# Fitting a nanobody to a bacterial cofactor biosynthesis domain

How do you hold on to a surface where greasy side chains sit among amides, charges and exposed backbone? Covering the nonpolar parts can pay, but any polar group buried along the way gives up its water and needs a new partner. That is the problem posed by our target, a bacterial dinitrogenase iron-molybdenum cofactor biosynthesis domain-containing protein, at a site where a helix meets strands and loops. All the structures and binding effects here come from calculation, with no measurement behind them.

The target sequence: MNPLIAVTSQNRKTVTSHAGLCRKFWLYPIENGMPGERRLVELAKDESFRATPGGLPAALTGITAFISQGMGQGMLMRLQRMGVQGWITAEADPDAAVQAFLRGEASAQPEEHGPEQDHDHEDEDED

The starting nanobody: QVQLQESGGGLVQAGGSLRLSCAASRSIDSLGIINWYRQPPGMQRELVATILNEGTLLYADSVKGRFTISRDRARNTVYLQMNSLKPEDTGVYYCNAYQYSATRFSADEYWGQGTQVTVSS

Modelled complex:
């Protein structure tokens, strides 16, 4: 019944800037209140958020919080439905991101999702 | 330094209710995780309930549906509402909290002195 915190880290060194296609995560068990030894998990070849509508990939079973440097509103809503706290960090270091989350620092704004934003800008430029 | 003080314990009949309070000497906004533990007679201390600063609530299976952890930030107090009490809930209940460093990957741990809860059959 301890908190389990996932941090997106595709390069295994820093927090990933966009959560959507990240396949590698640091999992931090919080043992009584102390962050335990983190472990790296990777989604199986056939796992993805897309392949798990309304849920989480099996590698992320049991997480209570999900941290990235960026994620869209759709990801935040999915996490909320699962009872998982989504949190957007300014920290580049995964340890620092977990620490800031535990201190209760405010989450950054979600991304506006998708290429439609870029597509809208292209349409406006034609006009 | 954070000082934690529990209150609200006592003797209650099985099926009854109690509300425990944990008053903090500083703002609970600075505490990232606050826990309730209990120590039954002759047994090891066990985690009962957890509240994270961002609002996540976690409970031991033995108390789910009967106990509720909550907080009042204005009064710097965390509560444990205990309903449908059973004799096996008897023990000393402790408030415990962690304050996380702004600059290091570390935390300071704080404990209250405990409050006795006795549930008679």
């Amino acid at each position: 019944m301890n908190p389990l915190i996932a941090v997106t880290s595709q390069n295994r060194k820093t927090v990933t800037s966009h959560a959507g296609l990240c396949r590698k995560f640091w999992l931090y068990p919080i043992e009584n209140g102390m962050p335990g030894e983190r472990r790296l998990v990777e989604l199986a070849k056939d796992e993805s958020f897309r392949a798990t509508p309304g849920g989480l990939p099996a590698a992320l079973t049991g997480i209570t919080a999900f941290i990235s440097q960026g994620m869209g509103q759709g990801m935040l809503m999915r996490l909320q439905r699962m009872g998982v706290q989504g949190w957007i960090t300014a920290e580049a270091d995964p340890d620092a991101a977990v620490q800031a989350f535990l201190r209760g620092e405010a989450s950054a704004q979600p991304e506006e999702h998708g290429p439609e934003q870029d597509h809208d800008h292209e349409d406006e430029d034609e006009d | 330094q954070v000082q934690l003080q529990e209150s609200g314990g006592g003797l209650v009949q099985a099926g009854g209710s109690l509300r425990l309070s944990c008053a903090a000497s500083r703002s609970i906004d600075s505490l990232g995780i606050i826990n309730w533990y209990r120590q039954p007679p002759g047994m090891q201390r066990e985690l009962v309930a957890t509240i994270l600063n961002e609002g996540t609530l976690l409970y031991a299976d033995s108390v789910k549906g009967r106990f509720t952890i909550s907080r009042d930030r204005a009064r710097n107090t965390v509560y444990l509402q205990m309903n449908s009490l059973k004799p096996e809930d008897t023990g000393v209940y402790y408030c415990n909290a962690y304050q996380y460093s702004a600059t290091r990957f570390s935390a300071d741990e704080y404990w209250g002195q405990g409050t006795q809860v006795t549930v008679s059959s």

Numbering runs sequentially along each chain, without an antibody scheme. At the outset, the binder's CDR3 lies along the target's helix, around Gln99, and the loop around Gly33. Its CDR2 reaches the target's N-terminus. Each step makes one edit to the current lead, the best design so far.

## 1. Ser101Gly

We begin in CDR3 with Ser101Gly. The serine uses its backbone to hydrogen-bond with the target's Gln99 and Arg103.

The result is a predicted gain, and this becomes the current lead. Glycine keeps those bonds. Elsewhere, binder Tyr98 gains a bond to the backbone of target Asn32, binder Thr103 bonds to target Gln99, and binder Tyr100 settles against target Gly33. The binder's Asn35, Tyr37 and Asn53 lose their hydrogen bonds to the target. Glycine's backbone freedom probably lets CDR3 seat itself more comfortably.

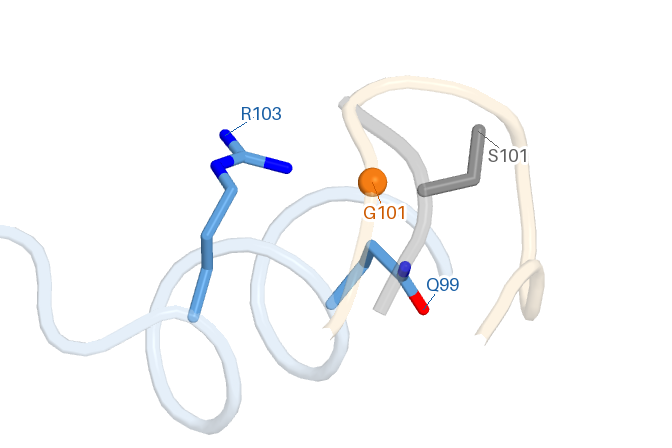
Ser101Gly beside target Gln99 and Arg103, with the old side chain in gray, the new one in orange and the target's residues in blue. The close-ups each come from a single predicted structure, whose polar contacts are dashed; the text counts only contacts that most of the models share.

## 2. Tyr100Arg

Next door, Tyr100Arg trades a ring for a flexible, positive side chain. The tyrosine hydrogen-bonds to the backbone of target Gly33 and lies against that residue, Gln99, Leu102 and Arg103.

Predicted affinity is far lower, and the binder has no reliable placement. Arginine may be repelled by the target's Arg103, or the site may simply need tyrosine's flat ring and hydroxyl.

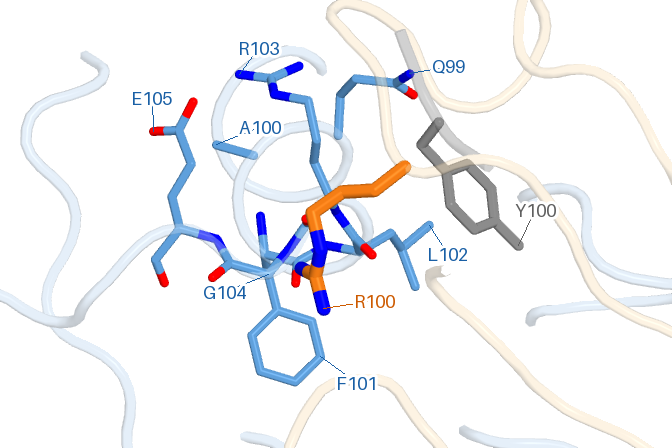
Tyr100Arg laid onto the earlier pose, near target Gln99, Leu102 and Arg103.

## 3. Gly101His

Gly101His puts an imidazole ring where the binder's backbone bonds to target Gln99 and Arg103.

The calculation strongly disfavors it and gives no trustworthy pose. Glycine is preferred and serine is accommodated, so I infer that this part of CDR3 has little room for a large side chain.

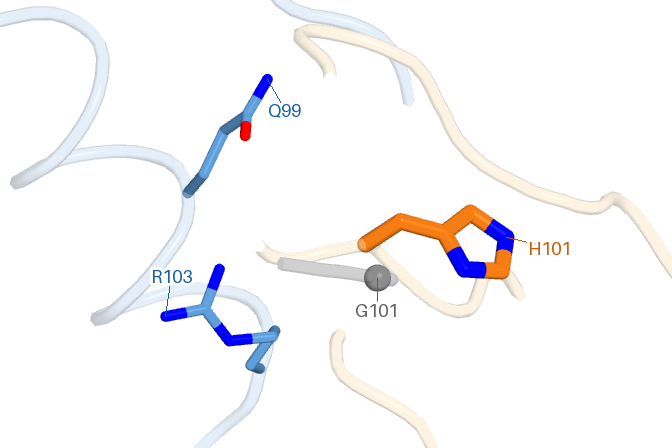
Gly101His with target Gln99 and Arg103.

## 4. Tyr98Met

Now consider Tyr98Met, also in CDR3. The tyrosine rests on the target's Asn32 and Gly33 and hydrogen-bonds to the Asn32 backbone.

This variant is predicted to bind worse, so tyrosine stays. The binder adopts a different pose, in which methionine makes no consistent contact with the target. A flexible thioether is probably a poor substitute for a rigid ring that can both cover a loop and donate a hydrogen bond.

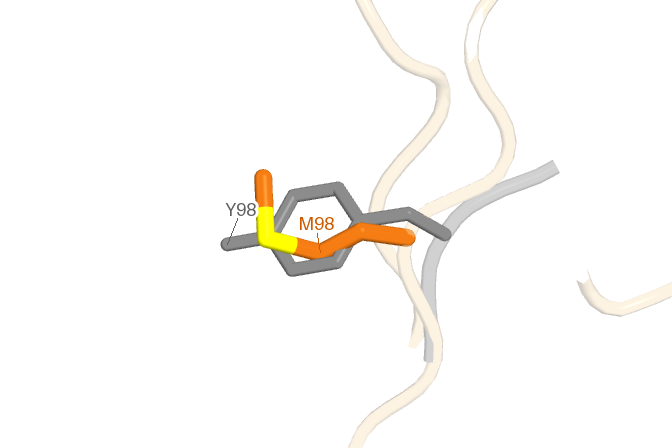
Tyr98Met with the old binder laid onto the new pose, and no target residue close enough to draw.

## 5. Phe105Leu

Phe105Leu keeps a CDR3 side chain hydrophobic but makes it smaller. The phenylalanine nestles among target Tyr28, Pro35, Asp95 and Val98, while its backbone bonds to Gln99.

We get a large predicted loss. The pose changes, and leucine ends up against the target's Pro3, Ile30, Gly33 and Leu102. It seems unable to fill the original site, where a broad aromatic face suits the tyrosine and proline rings.

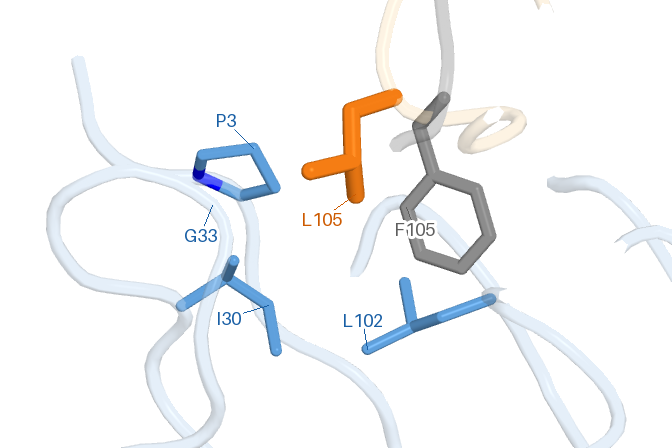
Phe105Leu with the old binder laid onto the new pose, showing target Pro3, Ile30, Gly33 and Leu102.

## 6. Tyr100Leu

With Tyr100Leu, a branched hydrocarbon replaces the binder's ring that bonds to target Gly33 and lies along Gln99, Leu102 and Arg103.

The predicted effect is strongly negative, with no dependable pose. Since neutral leucine fares as poorly as arginine, charge cannot be the whole explanation. The position probably needs tyrosine's shape, its hydroxyl or both, and these edits cannot separate the two.

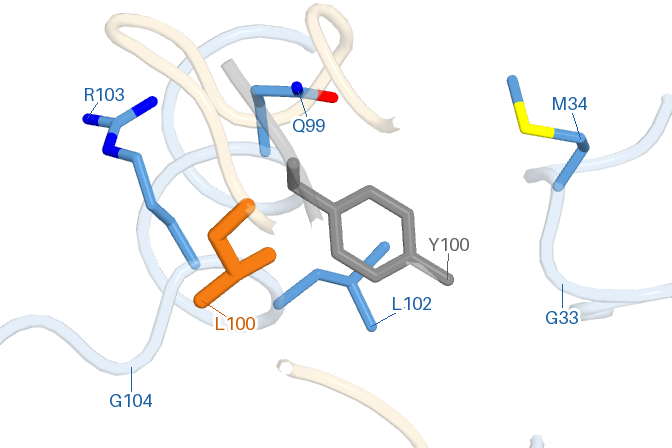
Tyr100Leu laid onto the earlier pose, near target Gly33, Gln99, Leu102 and Arg103.

## 7. Phe105Trp

Phe105Trp enlarges the binder's ring that sits among target Tyr28, Pro35, Asp95 and Val98.

The calculation favors it, and tryptophan joins Gly101 in the current lead. The indole keeps those neighbors and the backbone bond to Gln99, and it now leans on Gln99 as well. Leucine, phenylalanine and tryptophan fall in order of size, which suggests that this site rewards a wide aromatic surface.

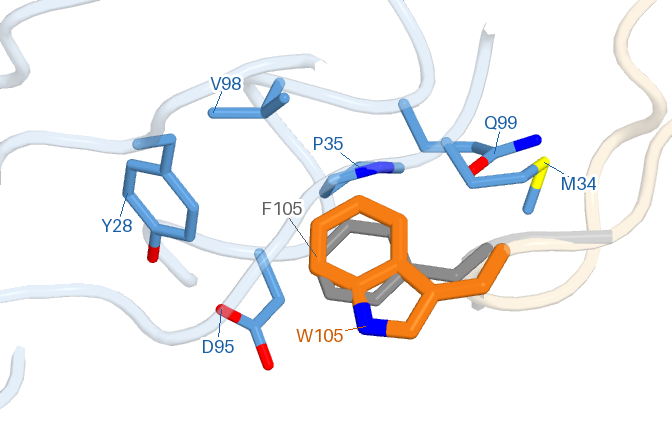
Phe105Trp among target Tyr28, Pro35, Asp95, Val98 and Gln99.

## 8. Leu58Tyr

Let us move to CDR2 for Leu58Tyr. The leucine touches the target's Met1, Asn2, Pro3 and Thr64.

Here predicted affinity is much lower. Yet tyrosine still contacts Met1, Asn2 and Pro3, and even adds hydrogen bonds to the backbone of Met1 and Asn2. It gives up Thr64, and binder Tyr100 slips off target Gly33. Perhaps the longer ring nudges the binder out of register. Notice that new hydrogen bonds need not pay, since they must replace bonds to water.

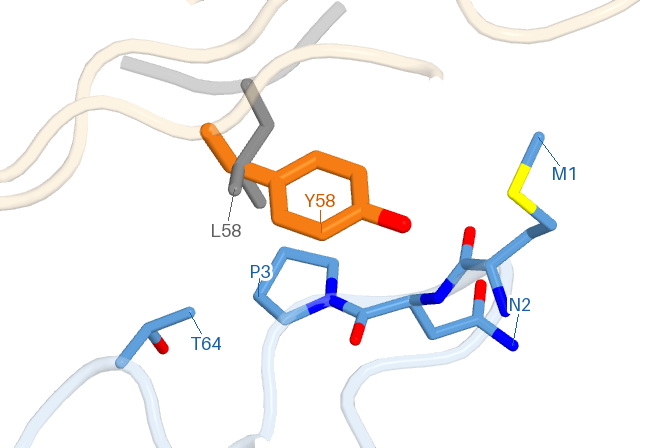
Leu58Tyr with target Met1, Asn2, Pro3 and Thr64.

## 9. Tyr98Pro

Tyr98Pro takes us back to the CDR3 tyrosine that covers target Asn32 and Gly33 and bonds to the Asn32 backbone.

The outcome is a large predicted loss, and the binder cannot be placed with confidence. Like methionine, proline lacks the aromatic ring and hydroxyl. It also restricts the backbone and removes its amide hydrogen, which may distort the base of CDR3 and explain the heavier penalty.

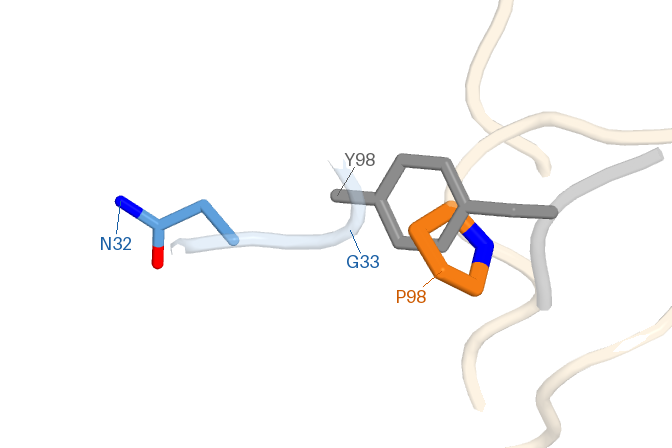
Tyr98Pro laid onto the earlier pose, beside target Asn32 and Gly33.

## 10. Ile33Met

In CDR1, Ile33Met exchanges a branched side chain for a longer, unbranched one. The isoleucine touches the target's Leu102.

This design is predicted to bind better and becomes the current lead. Methionine contacts target Gly33 instead. Its flexibility may let it reach across to that loop, although the change of partner alone does not explain the gain.

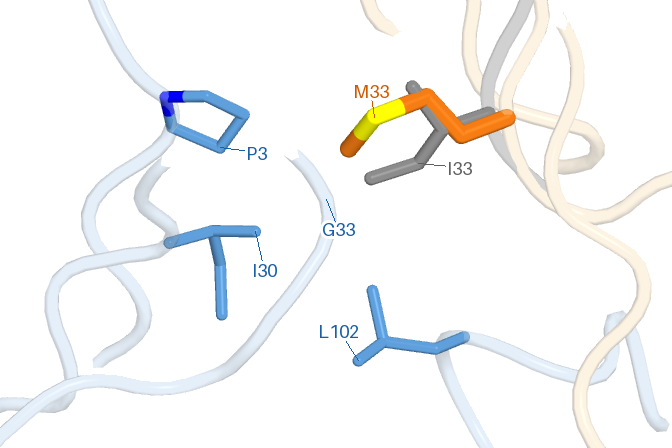
Ile33Met near target Pro3, Ile30, Gly33 and Leu102.

## 11. Leu52Asn

Leu52Asn puts an amide of similar size in place of a CDR2 leucine that lies against target Pro3 and Phe101.

It is heavily disfavored by the calculation, and no convincing pose emerges. Both of those target side chains are nonpolar, so asparagine would probably shed water without finding a hydrogen-bond partner.

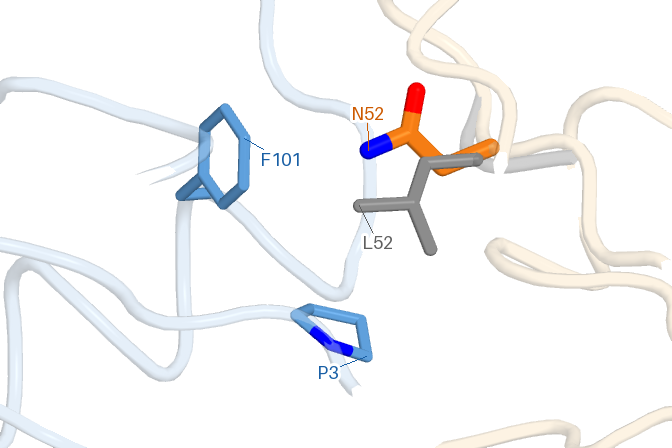
Leu52Asn laid onto the earlier pose, with target Pro3 and Phe101.

## 12. Tyr59Gly

Tyr59Gly removes a CDR2 side chain that only grazes the target's Met1.

Predicted affinity is essentially unchanged, and the current lead stands. Glycine forms a backbone-to-backbone hydrogen bond with Met1. Binder Met33 picks up target Pro3 and Ile30, and the backbone of binder Leu52 bonds to target Gln85. Meanwhile, binder Leu47 leaves target Met1, and binder Glu54 leaves target Gln85 and Phe101. These exchanges appear to cancel.

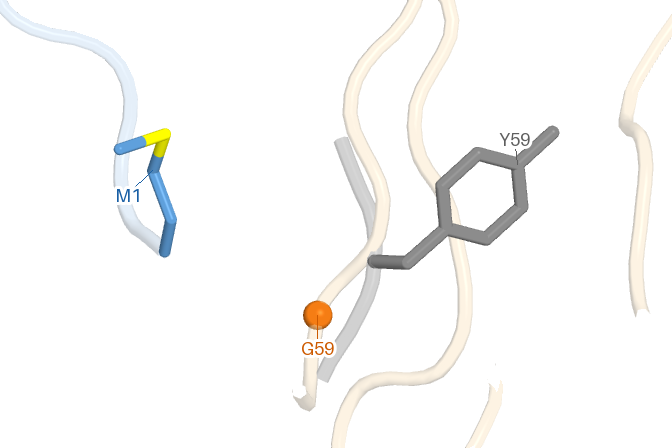
Tyr59Gly beside target Met1.

## 13. Trp105Leu

Trp105Leu replaces the binder's indole, which contacts target Tyr28, Pro35, Asp95, Val98 and Gln99.

The variant is predicted to bind far worse, this time without a credible pose. Leucine has now been disfavored in two backgrounds, strengthening the inference that a large ring here anchors the binder.

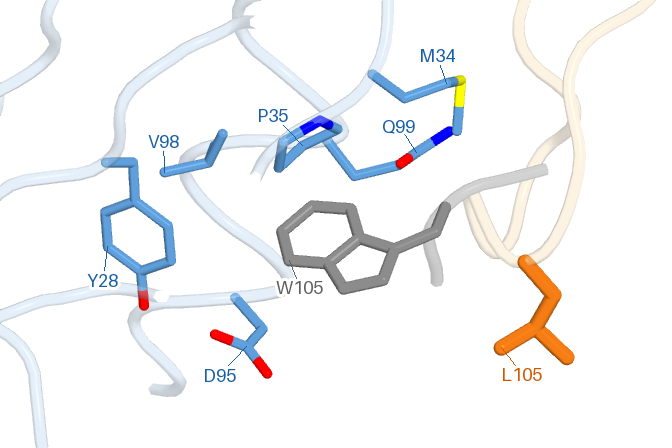
Trp105Leu laid onto the earlier pose, among target Tyr28, Pro35, Asp95, Val98 and Gln99.

## 14. Tyr59Asp

Tyr59Asp brings a negative charge to the CDR2 position that brushes target Met1.

The predicted effect is neutral, so we keep tyrosine. Aspartate also scarcely reaches Met1, and the surrounding contacts shift just as they do with glycine. With a ring, an acid and no side chain all faring alike, this side chain seems to contribute little.

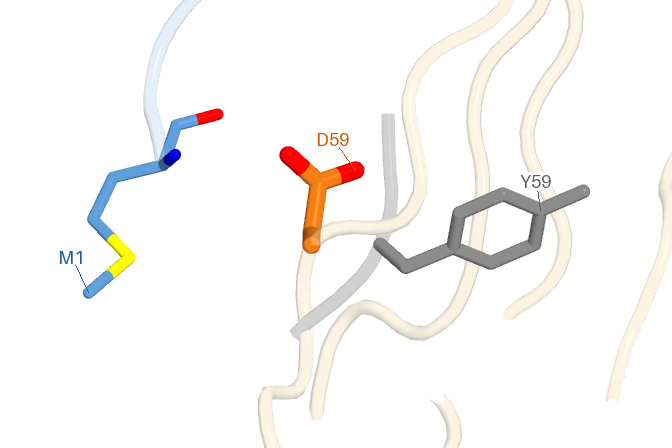
Tyr59Asp beside target Met1.

## 15. Gly32Leu

Gly32Leu adds a hydrophobic side chain in CDR1, where the glycine makes only glancing contact with target Leu102.

The predicted loss is large, and the pose becomes uncertain. So light a contact does not account for that. Leucine may crowd the interface, or CDR1 may need a backbone shape that glycine adopts most easily.

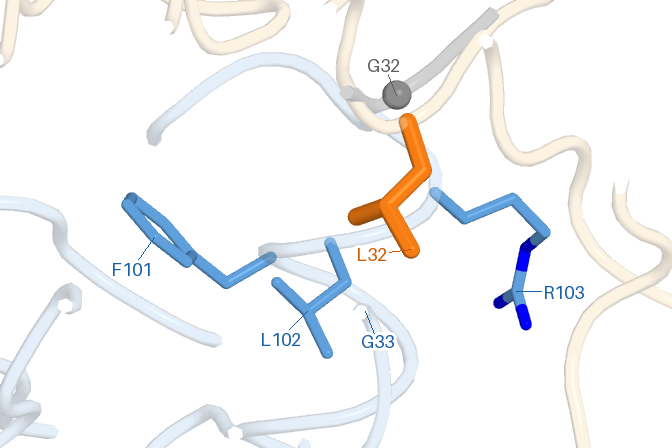
Gly32Leu laid onto the earlier pose, near target Gly33, Phe101, Leu102 and Arg103.

## What this target asks of a binder

The best design carries Ser101Gly, Phe105Trp and Ile33Met. Its predicted affinity is far higher than that of the starting nanobody, and its interface is modelled with confidence.

Its sequence: QVQLQESGGGLVQAGGSLRLSCAASRSIDSLGMINWYRQPPGMQRELVATILNEGTLLYADSVKGRFTISRDRARNTVYLQMNSLKPEDTGVYYCNAYQYGATRWSADEYWGQGTQVTVSS

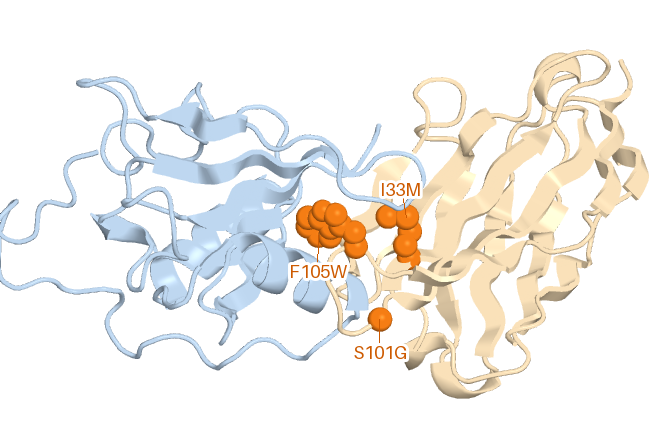
The final complex, with the target in pale blue, the binder in pale orange and the side chains that differ from the start as orange spheres.

The predictions favor an interface carried by aromatic residues in CDR3. They prefer tryptophan at binder position 105, against the target's Tyr28, Pro35 and Val98, and tyrosines at binder positions 98 and 100, where each covers the target's Asn32–Gly33 loop and bonds to its backbone. The CDR3 backbone also engages target Gln99 and Arg103, with glycine preferred at binder position 101. Binder Arg104 forms a modelled salt bridge with target Asp95, though no edit tests its value.

Around that core, the calculations favor nonpolar, aliphatic side chains on the binder: Met33 against target Gly33, Leu52 against target Pro3 and Phe101, and Leu58 at the target's N-terminus. Binder position 59 appears tolerant. What the predictions advise against, on the binder, is giving up the rings at 98, 100 or 105, adding bulk at 32, 58 or 101, and placing a polar side chain at 52.